A lone tryptophan, the only one in the target chain, sits on a helix at the binding site, which also takes in several largely hydrophobic strands. The target is N-(5'-phosphoribosyl)anthranilate isomerase from Odoribacter splanchnicus, and the design is a 69-residue minibinder.

Target sequence: MLIKICGMKEPGNVKEVAALHPDMLGFIFYKASPRYAGDLSPRALERLPAAIGKVGVFVNAETGFIENIVRRYKMDTIQLHGDEPPEMGHYFVRKGYRVIKAFGIEEAGDFQRTLPYESACQLFLFDTRSRQFGGTGKSFDWNLLNRYEGRYLFS

Starting binder: MADFDPALYDFEDGDEDLQVSISGVDPESVEVYRRIAERSPRLKRILDRVLDFIIENGLDIDVFDRRKR

This is the structural model for those sequences.
């Protein structure tokens, strides 16, 4: 089991959450996000223990932009949260990054979208967040995970 | 309450071969994480300490695990 705390953008929050020893910290590099981390200095991450994975989170970003961010912040993990093709996952896996691919799941048929990615990433993330804001948000139906029959890999 | 079956997943600390993760901090998701935490002292400690901080600062918690064979 791995635990990731995501949405880090404040240096004080980075320090406080790191003291709880999660496995990973997530930083969002999508400018439309209210939790955009692009104003955070890379130096705020320099004191993090090496055991804590540093995750850059991207939504349909260009490969060059991703490479620039992961070099500047010394990220070891890349989260692809948009419609990125499997080939982008393969590219970063070959470069030595851990890759997370995120999927929005609204019905059981959506799990089929993972099939092309089984060799393009190490981790799947099923996004349970409601698509709607303004008081009519929808909760994730946790029963959908009972229908996920993806393969397990032991190391 | 949701019919999520945690018995379908291995919740062992330090396993890096996870293929499935769940993300969210809505009340139903938090309840599922607390049920998982009954089998993970580390997740329980994080939830007990960080939940108020998560709510106050608008953070997310993601839990990665592999589905059992």
């Amino acid at each position: 089991m791995l635990i990731k705390i995501c949405g880090m953008k404040e240096p004080g929050n980075v320090k406080e959450v790191a003291a709880l020893h999660p496995d990973m910290l997530g930083f969002i590099f999508y400018k439309a996000s209210p939790r955009y981390a692009g104003d955070l200095s890379p130096r705020a991450l320099e004191r993090l223990p090496a055991a804590i994975g540093k995750v850059g989170v991207f939504v349909n970003a260009e490969t060059g932009f991703i490479e620039n961010i992961v070099r500047r912040y010394k990220m070891d993990t890349i989260q692809l949260h948009g419609d990125e093709p499997p080939e982008m996952g393969h590219y970063f896996v070959r470069k030595g990054y851990r890759v997370i691919k995120a999927f929005g799941i609204e019905e059981a048929g959506d799990f089929q979208r993972t099939l092309p990615y089984e060799s393009a990433c190490q981790l799947f993330l099923f996004d349970t967040r409601s698509r709607q804001f303004g008081g009519t948000g929808k909760s994730f139906d946790w029963n959908l995970l009972n229908r996920y029959e993806g393969r397990y890999l032991f190391s | 309450m949701a019919d999520f079956d945690p018995a379908l997943y291995d919740f062992e600390d330090g396993d890096e071969d996870l293929q499935v993760s769940i993300s969210g901090v809505d009340p139903e998701s938090v309840e599922v994480y607390r049920r998982i935490a009954e089998r993970s002292p580390r997740l329980k400690r994080i939830l007990d300490r960080v939940l108020d901080f998560i709510i106050e600062n608008g953070l997310d918690i993601d839990v990665f695990d592999r589905r059992k064979r």

Every structure and binding outcome here is computed, with no experimental measurement behind it. Each mutant is built on the template, meaning the best design so far.

## Mutant 1: R42H

Binder Arg42, in helix 2, has no assignable partner because the starting design cannot be placed reliably on the target. In the R42H variant, predicted binding is about as strong as in the template. The placement remains uncertain, and the substitution is dropped.

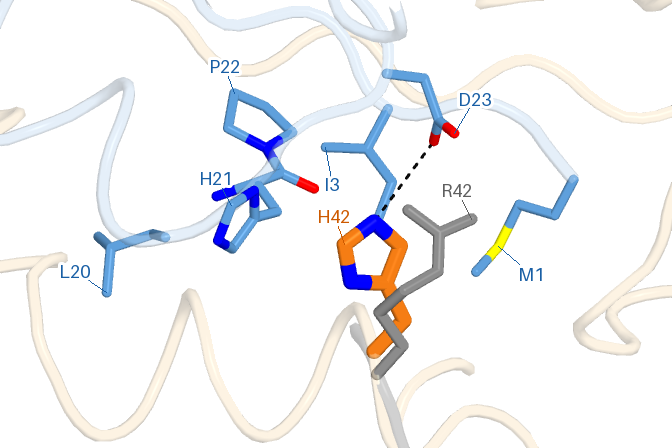
R42H with target Leu20, His21, Pro22 and Asp23, showing the old side chain in gray, the new one in orange and target residues in blue. Throughout, dashed lines are the polar contacts of just the one model drawn; only those that persist from model to model count as bonds in the text.

## Mutant 2: L18A + D62N

Binder Leu18 lies in a loop and Asp62 in strand 2, neither with reliable contacts. There is reason to expect that L18A + D62N makes binding stronger, and this becomes the template.

Ala18 rests against target Leu2. Asn62 pairs backbones with target Lys4, makes a further hydrogen bond to it and touches Leu125. Strand pairing may settle the binder, though neither substitution can be credited alone.

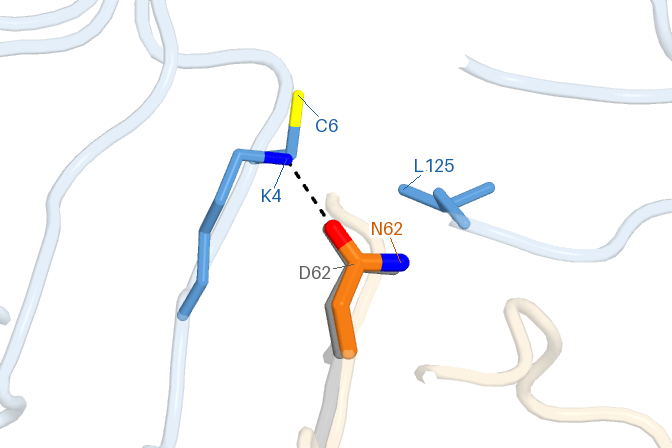
D62N with target Lys4, Cys6 and Leu125.

## Mutant 3: D65L

Binder Asp65, in strand 2, only grazes target Met1. Per the model, D65L probably boosts affinity greatly, and it is carried forward.

Leu65 packs against Met1, while binder Val20 and Ile54 gain contact with target Leu145 and Ile5, respectively. A nonpolar side chain likely suits the methionine better than a carboxylate, which is costly to strip of water.

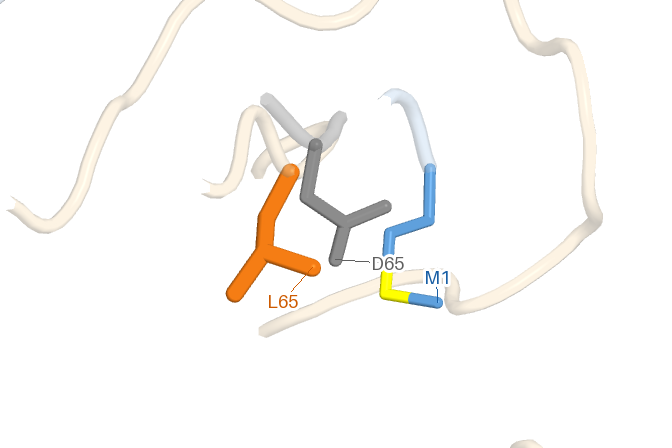
D65L with target Met1.

## Mutant 4: L65E

Binder Leu65 now lies against target Met1. In the L65E variant, predicted binding is far weaker than in the template, so leucine stays.

Glu65 still touches Met1 and even hydrogen-bonds to its backbone. Contact alone seems insufficient: both acidic residues fare poorly, suggesting that negative charge is unwelcome here.

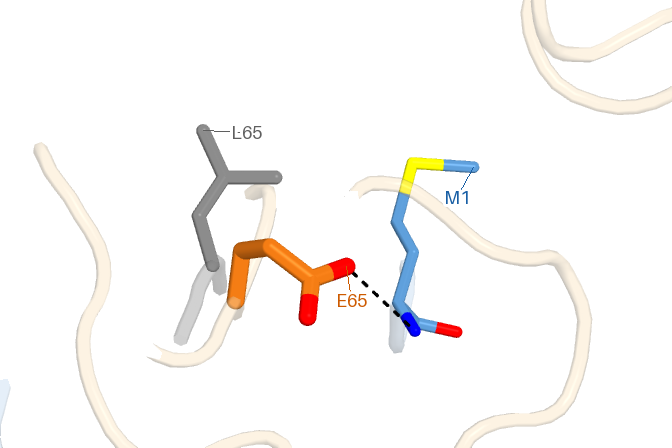
L65E with target Met1.

## Mutant 5: L8W + R49Q

Binder loop residue Leu8 touches target Asn146, and Arg49 in helix 2 leans on target Leu20. L8W + R49Q is expected to make binding neither appreciably stronger nor weaker, and the template stands.

Trp8 finds no lasting partner, and Gln49 only brushes Leu20. Either the old contacts matter little, or new backbone bonds from binder Ser21 to target Phe124 and Phe126 compensate.

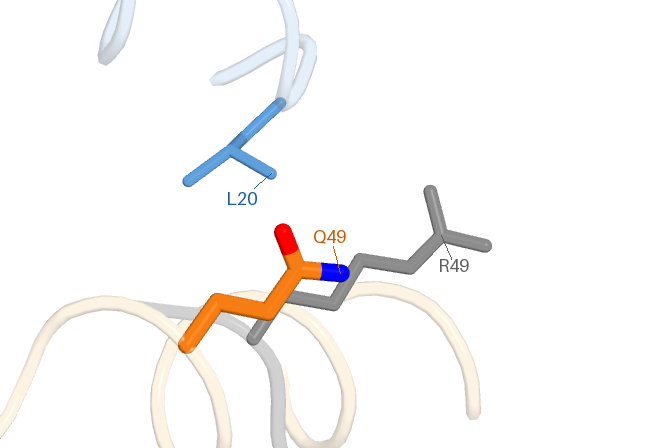
R49Q with target Leu20.

## Mutant 6: I54V

Binder Ile54, in helix 2, packs against target Ile5. Per the model, I54V probably leaves affinity about the same, and it is not kept.

The shorter valine scarcely reaches Ile5, which suggests that this contact contributes little.

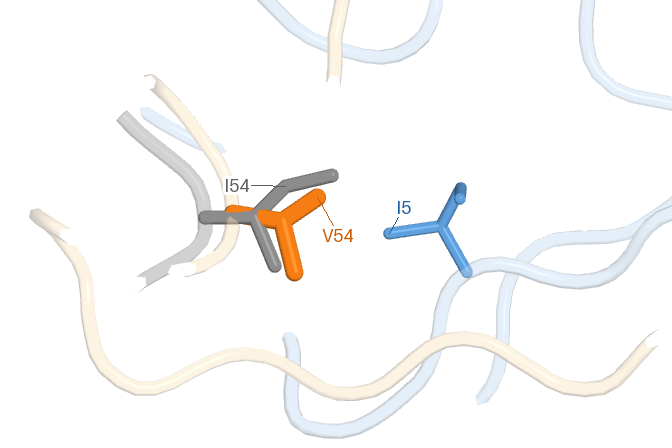
I54V with target Ile5.

## Mutant 7: D60Y

Binder Asp60, in strand 2, pairs backbones with target Cys6. In the D60Y variant, modelled binding is about as strong as in the template, which is retained.

Tyr60 preserves the hydrogen bond and adds packing against Cys6. The main-chain pairing may matter more than the added contact.

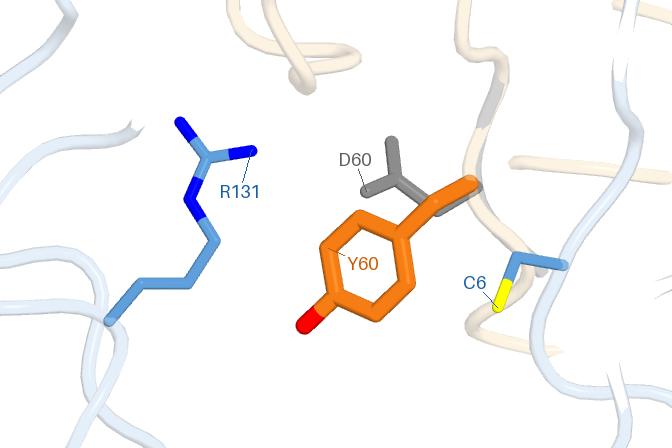
D60Y with target Cys6 and Arg131.

## Mutant 8: E12R + S21E

Binder loop residue Glu12 pairs backbones with target Met1. Binder Ser21, in strand 1, touches target Leu125 and hydrogen-bonds to the Phe126 backbone. There is reason to expect that E12R + S21E weakens binding, and both are discarded.

Arg12 keeps the backbone pairing, while Glu21 still touches Leu125 but loses the bond to Phe126. Serine's small hydroxyl plausibly fits this strand better than a carboxylate, although the charge reversal at position 12 could also contribute.

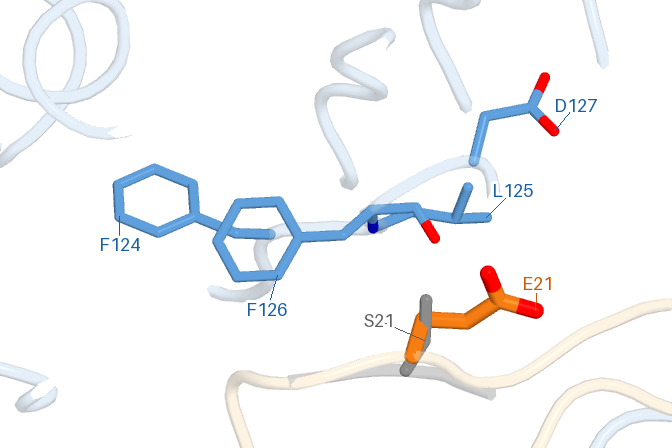
S21E with target Phe124, Leu125, Phe126 and Asp127.

## Mutant 9: L8M + D60F

Binder Leu8 contacts target Asn146, and binder Asp60 bonds to the backbone of target Cys6. Per the model, L8M + D60F probably lowers affinity, so the template stands.

Met8 hardly reaches Asn146. Phe60, like tyrosine earlier, keeps the backbone bond and packs against Cys6. Both positions tolerate other substitutions, and the contacts do not clearly explain this loss.

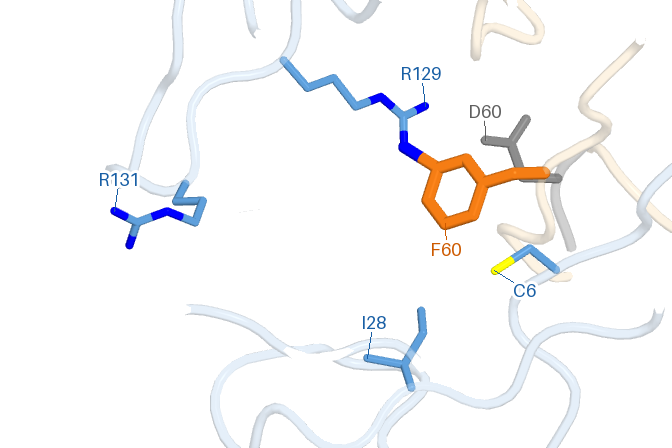
D60F with target Cys6, Ile28, Arg129 and Arg131.

## Mutant 10: F53Y

Binder Phe53, in helix 2, lies against target Asn13, Glu16 and Val17. In the F53Y variant, predicted binding is far stronger, making it the new template.

Tyr53 keeps contact with Asn13 and hydrogen-bonds to it. The added hydroxyl likely gives this amide a polar partner that phenylalanine cannot supply. Binder Ser21 also gains a hydrogen bond to the backbone of target Phe124.

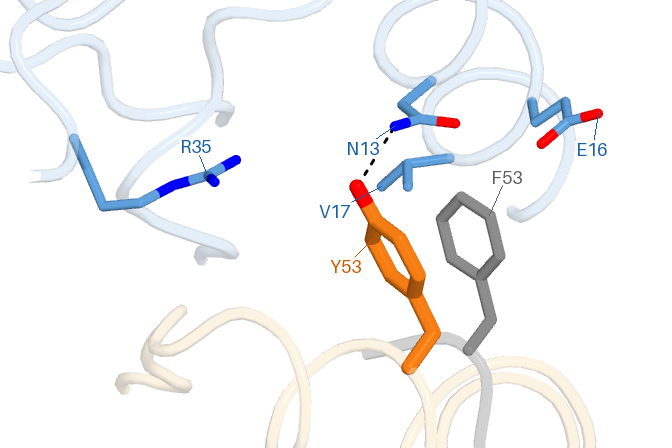
F53Y with target Asn13, Glu16, Val17 and Arg35.

## Mutant 11: S29T + Y53P

Binder Ser29, in helix 1, skims target Trp142, while binder Tyr53 bonds to target Asn13. S29T + Y53P is expected to make binding weaker and is set aside.

Thr29 packs against Trp142, but Pro53 has no stable target contact. Losing the Asn13 bond and placing proline in a helix are plausible causes, though the pair leaves threonine's share unknown.

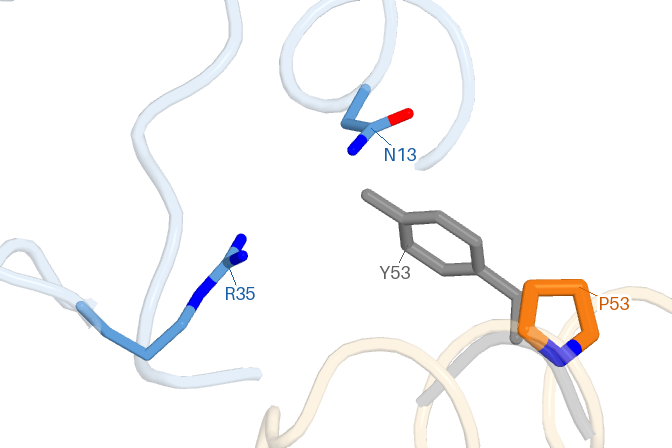
Y53P with target Asn13 and Arg35.

## Mutant 12: A18G

In the current template, binder loop residue Ala18 only grazes target Gln122, Leu123 and Arg151. Per the model, A18G probably lowers affinity sharply, so alanine stays.

Gly18 makes similarly faint contacts, but nearby binder residues let go: Glu16 of target Leu2, Gln19 of target Gly150, and Ser21 of the target Phe124 backbone. Glycine's flexibility may loosen this whole stretch.

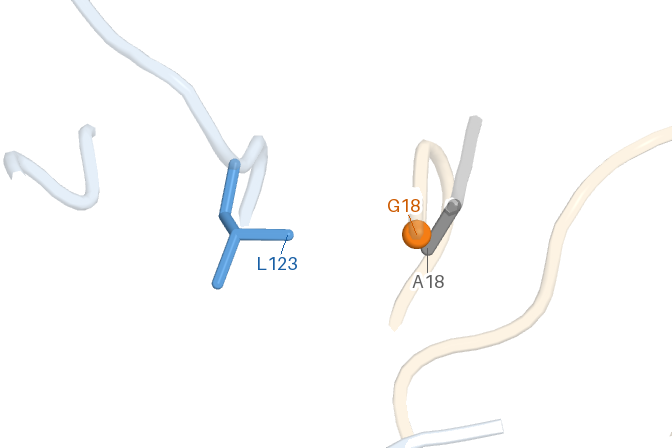
A18G with target Leu123.

## Mutant 13: I46Y + N57D

In binder helix 2, Ile46 nestles against target Ile3 and Pro22, and Asn57 just reaches target Arg35. In the I46Y + N57D variant, computed binding is far weaker than in the template, and neither substitution is kept.

Tyr46 adds contact with target Leu20, while Asp57 hydrogen-bonds to target Asn13 and, through its backbone, Arg35. These gains do not explain the decline. The bulky ring might shift the helix, or the new charge might be poorly accommodated.

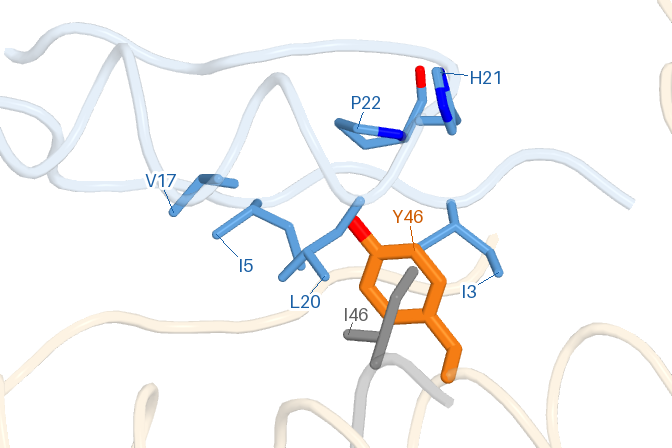
I46Y with target Ile3, Leu20 and Pro22.

## Mutant 14: D3Q + I22E

Binder loop residue Asp3 bonds through its backbone to target Asn146, and Ile22 in strand 1 rests on target Trp142. There is reason to expect that D3Q + I22E makes binding much weaker, and the pair is dropped.

Gln3 retains the backbone bond, and Glu22 touches target Phe140 and Trp142. Burying a carboxylate among aromatic rings is the likelier cost, though I22E is not tested alone.

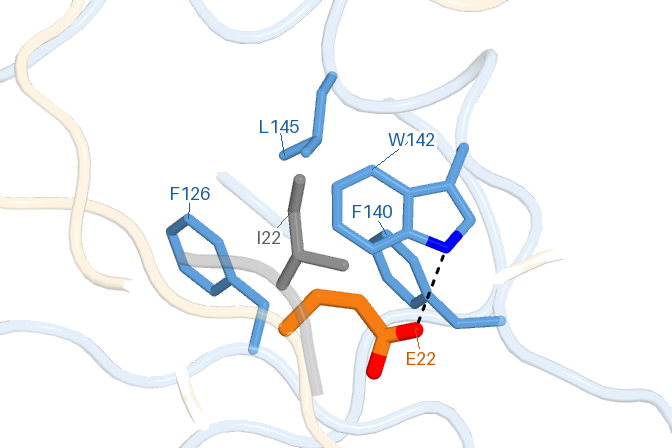
I22E with target Phe126, Phe140, Trp142 and Leu145.

## Mutant 15: S29F

Binder Ser29 makes only glancing contact with target Trp142. Per the model, S29F probably lowers affinity greatly, so serine remains.

Phe29 packs against target Thr128, Phe140 and Trp142, but binder Ser23 loses its hydrogen bond to the target Phe126 backbone. The large ring may act as a wedge that disturbs strand 1.

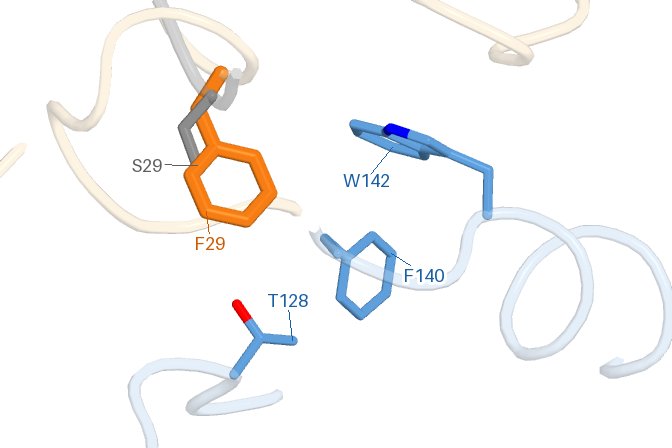
S29F with target Thr128, Phe140 and Trp142.

## Mutant 16: E16Q

Binder loop residue Glu16 lies against target Leu2. In the E16Q variant, predicted binding is weaker than in the template, which is retained.

Gln16 still touches Leu2, while binder Gln19 loses contact with target Gly150. Since the side chain's shape hardly changes, its charge may matter, perhaps through attraction to target Arg98, although no salt bridge is seen.

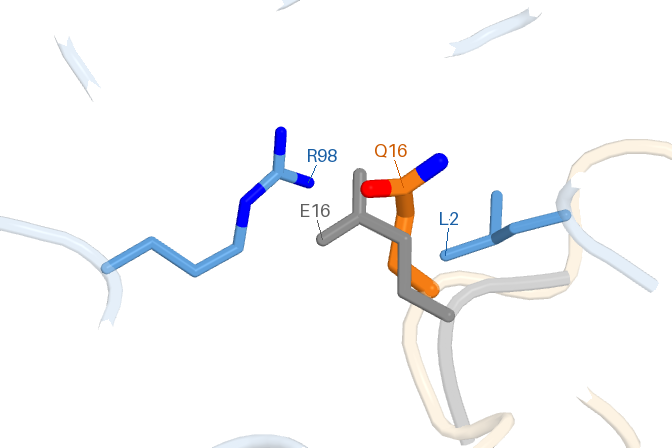
E16Q with target Leu2 and Arg98.

## What the target wants

The best design is mutant 10, carrying L18A + F53Y + D62N + D65L. It has a confidently modelled interface and is predicted to bind far better than the start.

Final binder: MADFDPALYDFEDGDEDAQVSISGVDPESVEVYRRIAERSPRLKRILDRVLDYIIENGLDINVFLRRKR

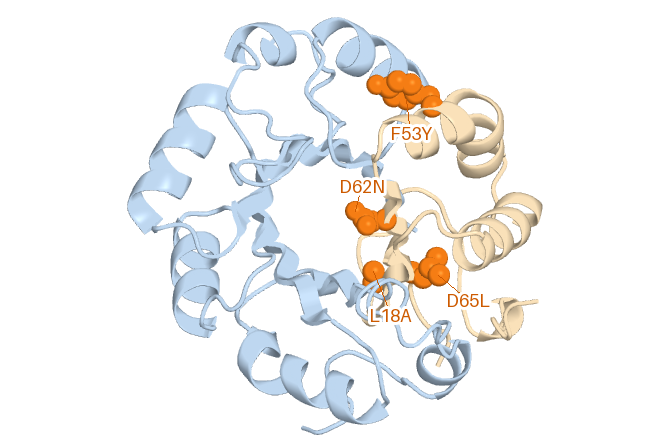
The final complex, with the target in pale blue, the binder in pale orange and side chains that differ from the start as orange spheres.

The predictions favor a binder strand whose positions 60, 62 and 64 pair with the backbones of target Cys6, Lys4 and Leu2, with Asn62 adding a hydrogen bond and Phe64 packing into a mostly hydrophobic patch. The clearest individual gains come from nonpolar Leu65 against target Met1 and from Tyr53 bonding to target Asn13.

Elsewhere on the binder, they favor alanine over glycine at 18 and glutamate over glutamine at 16. Less directly, they support small hydroxyl side chains at 21 and 23 for the target Phe126 backbone, and aliphatic ones at 22 and 46 for target Trp142 and Ile3.

They disfavor an acid at binder position 65 and a bulky ring at 29. Paired substitutions also cast doubt on acids at 21 and 22, tyrosine at 46 and proline at 53. Extra contacts alone do not ensure better predicted binding, particularly when existing hydrogen bonds are lost.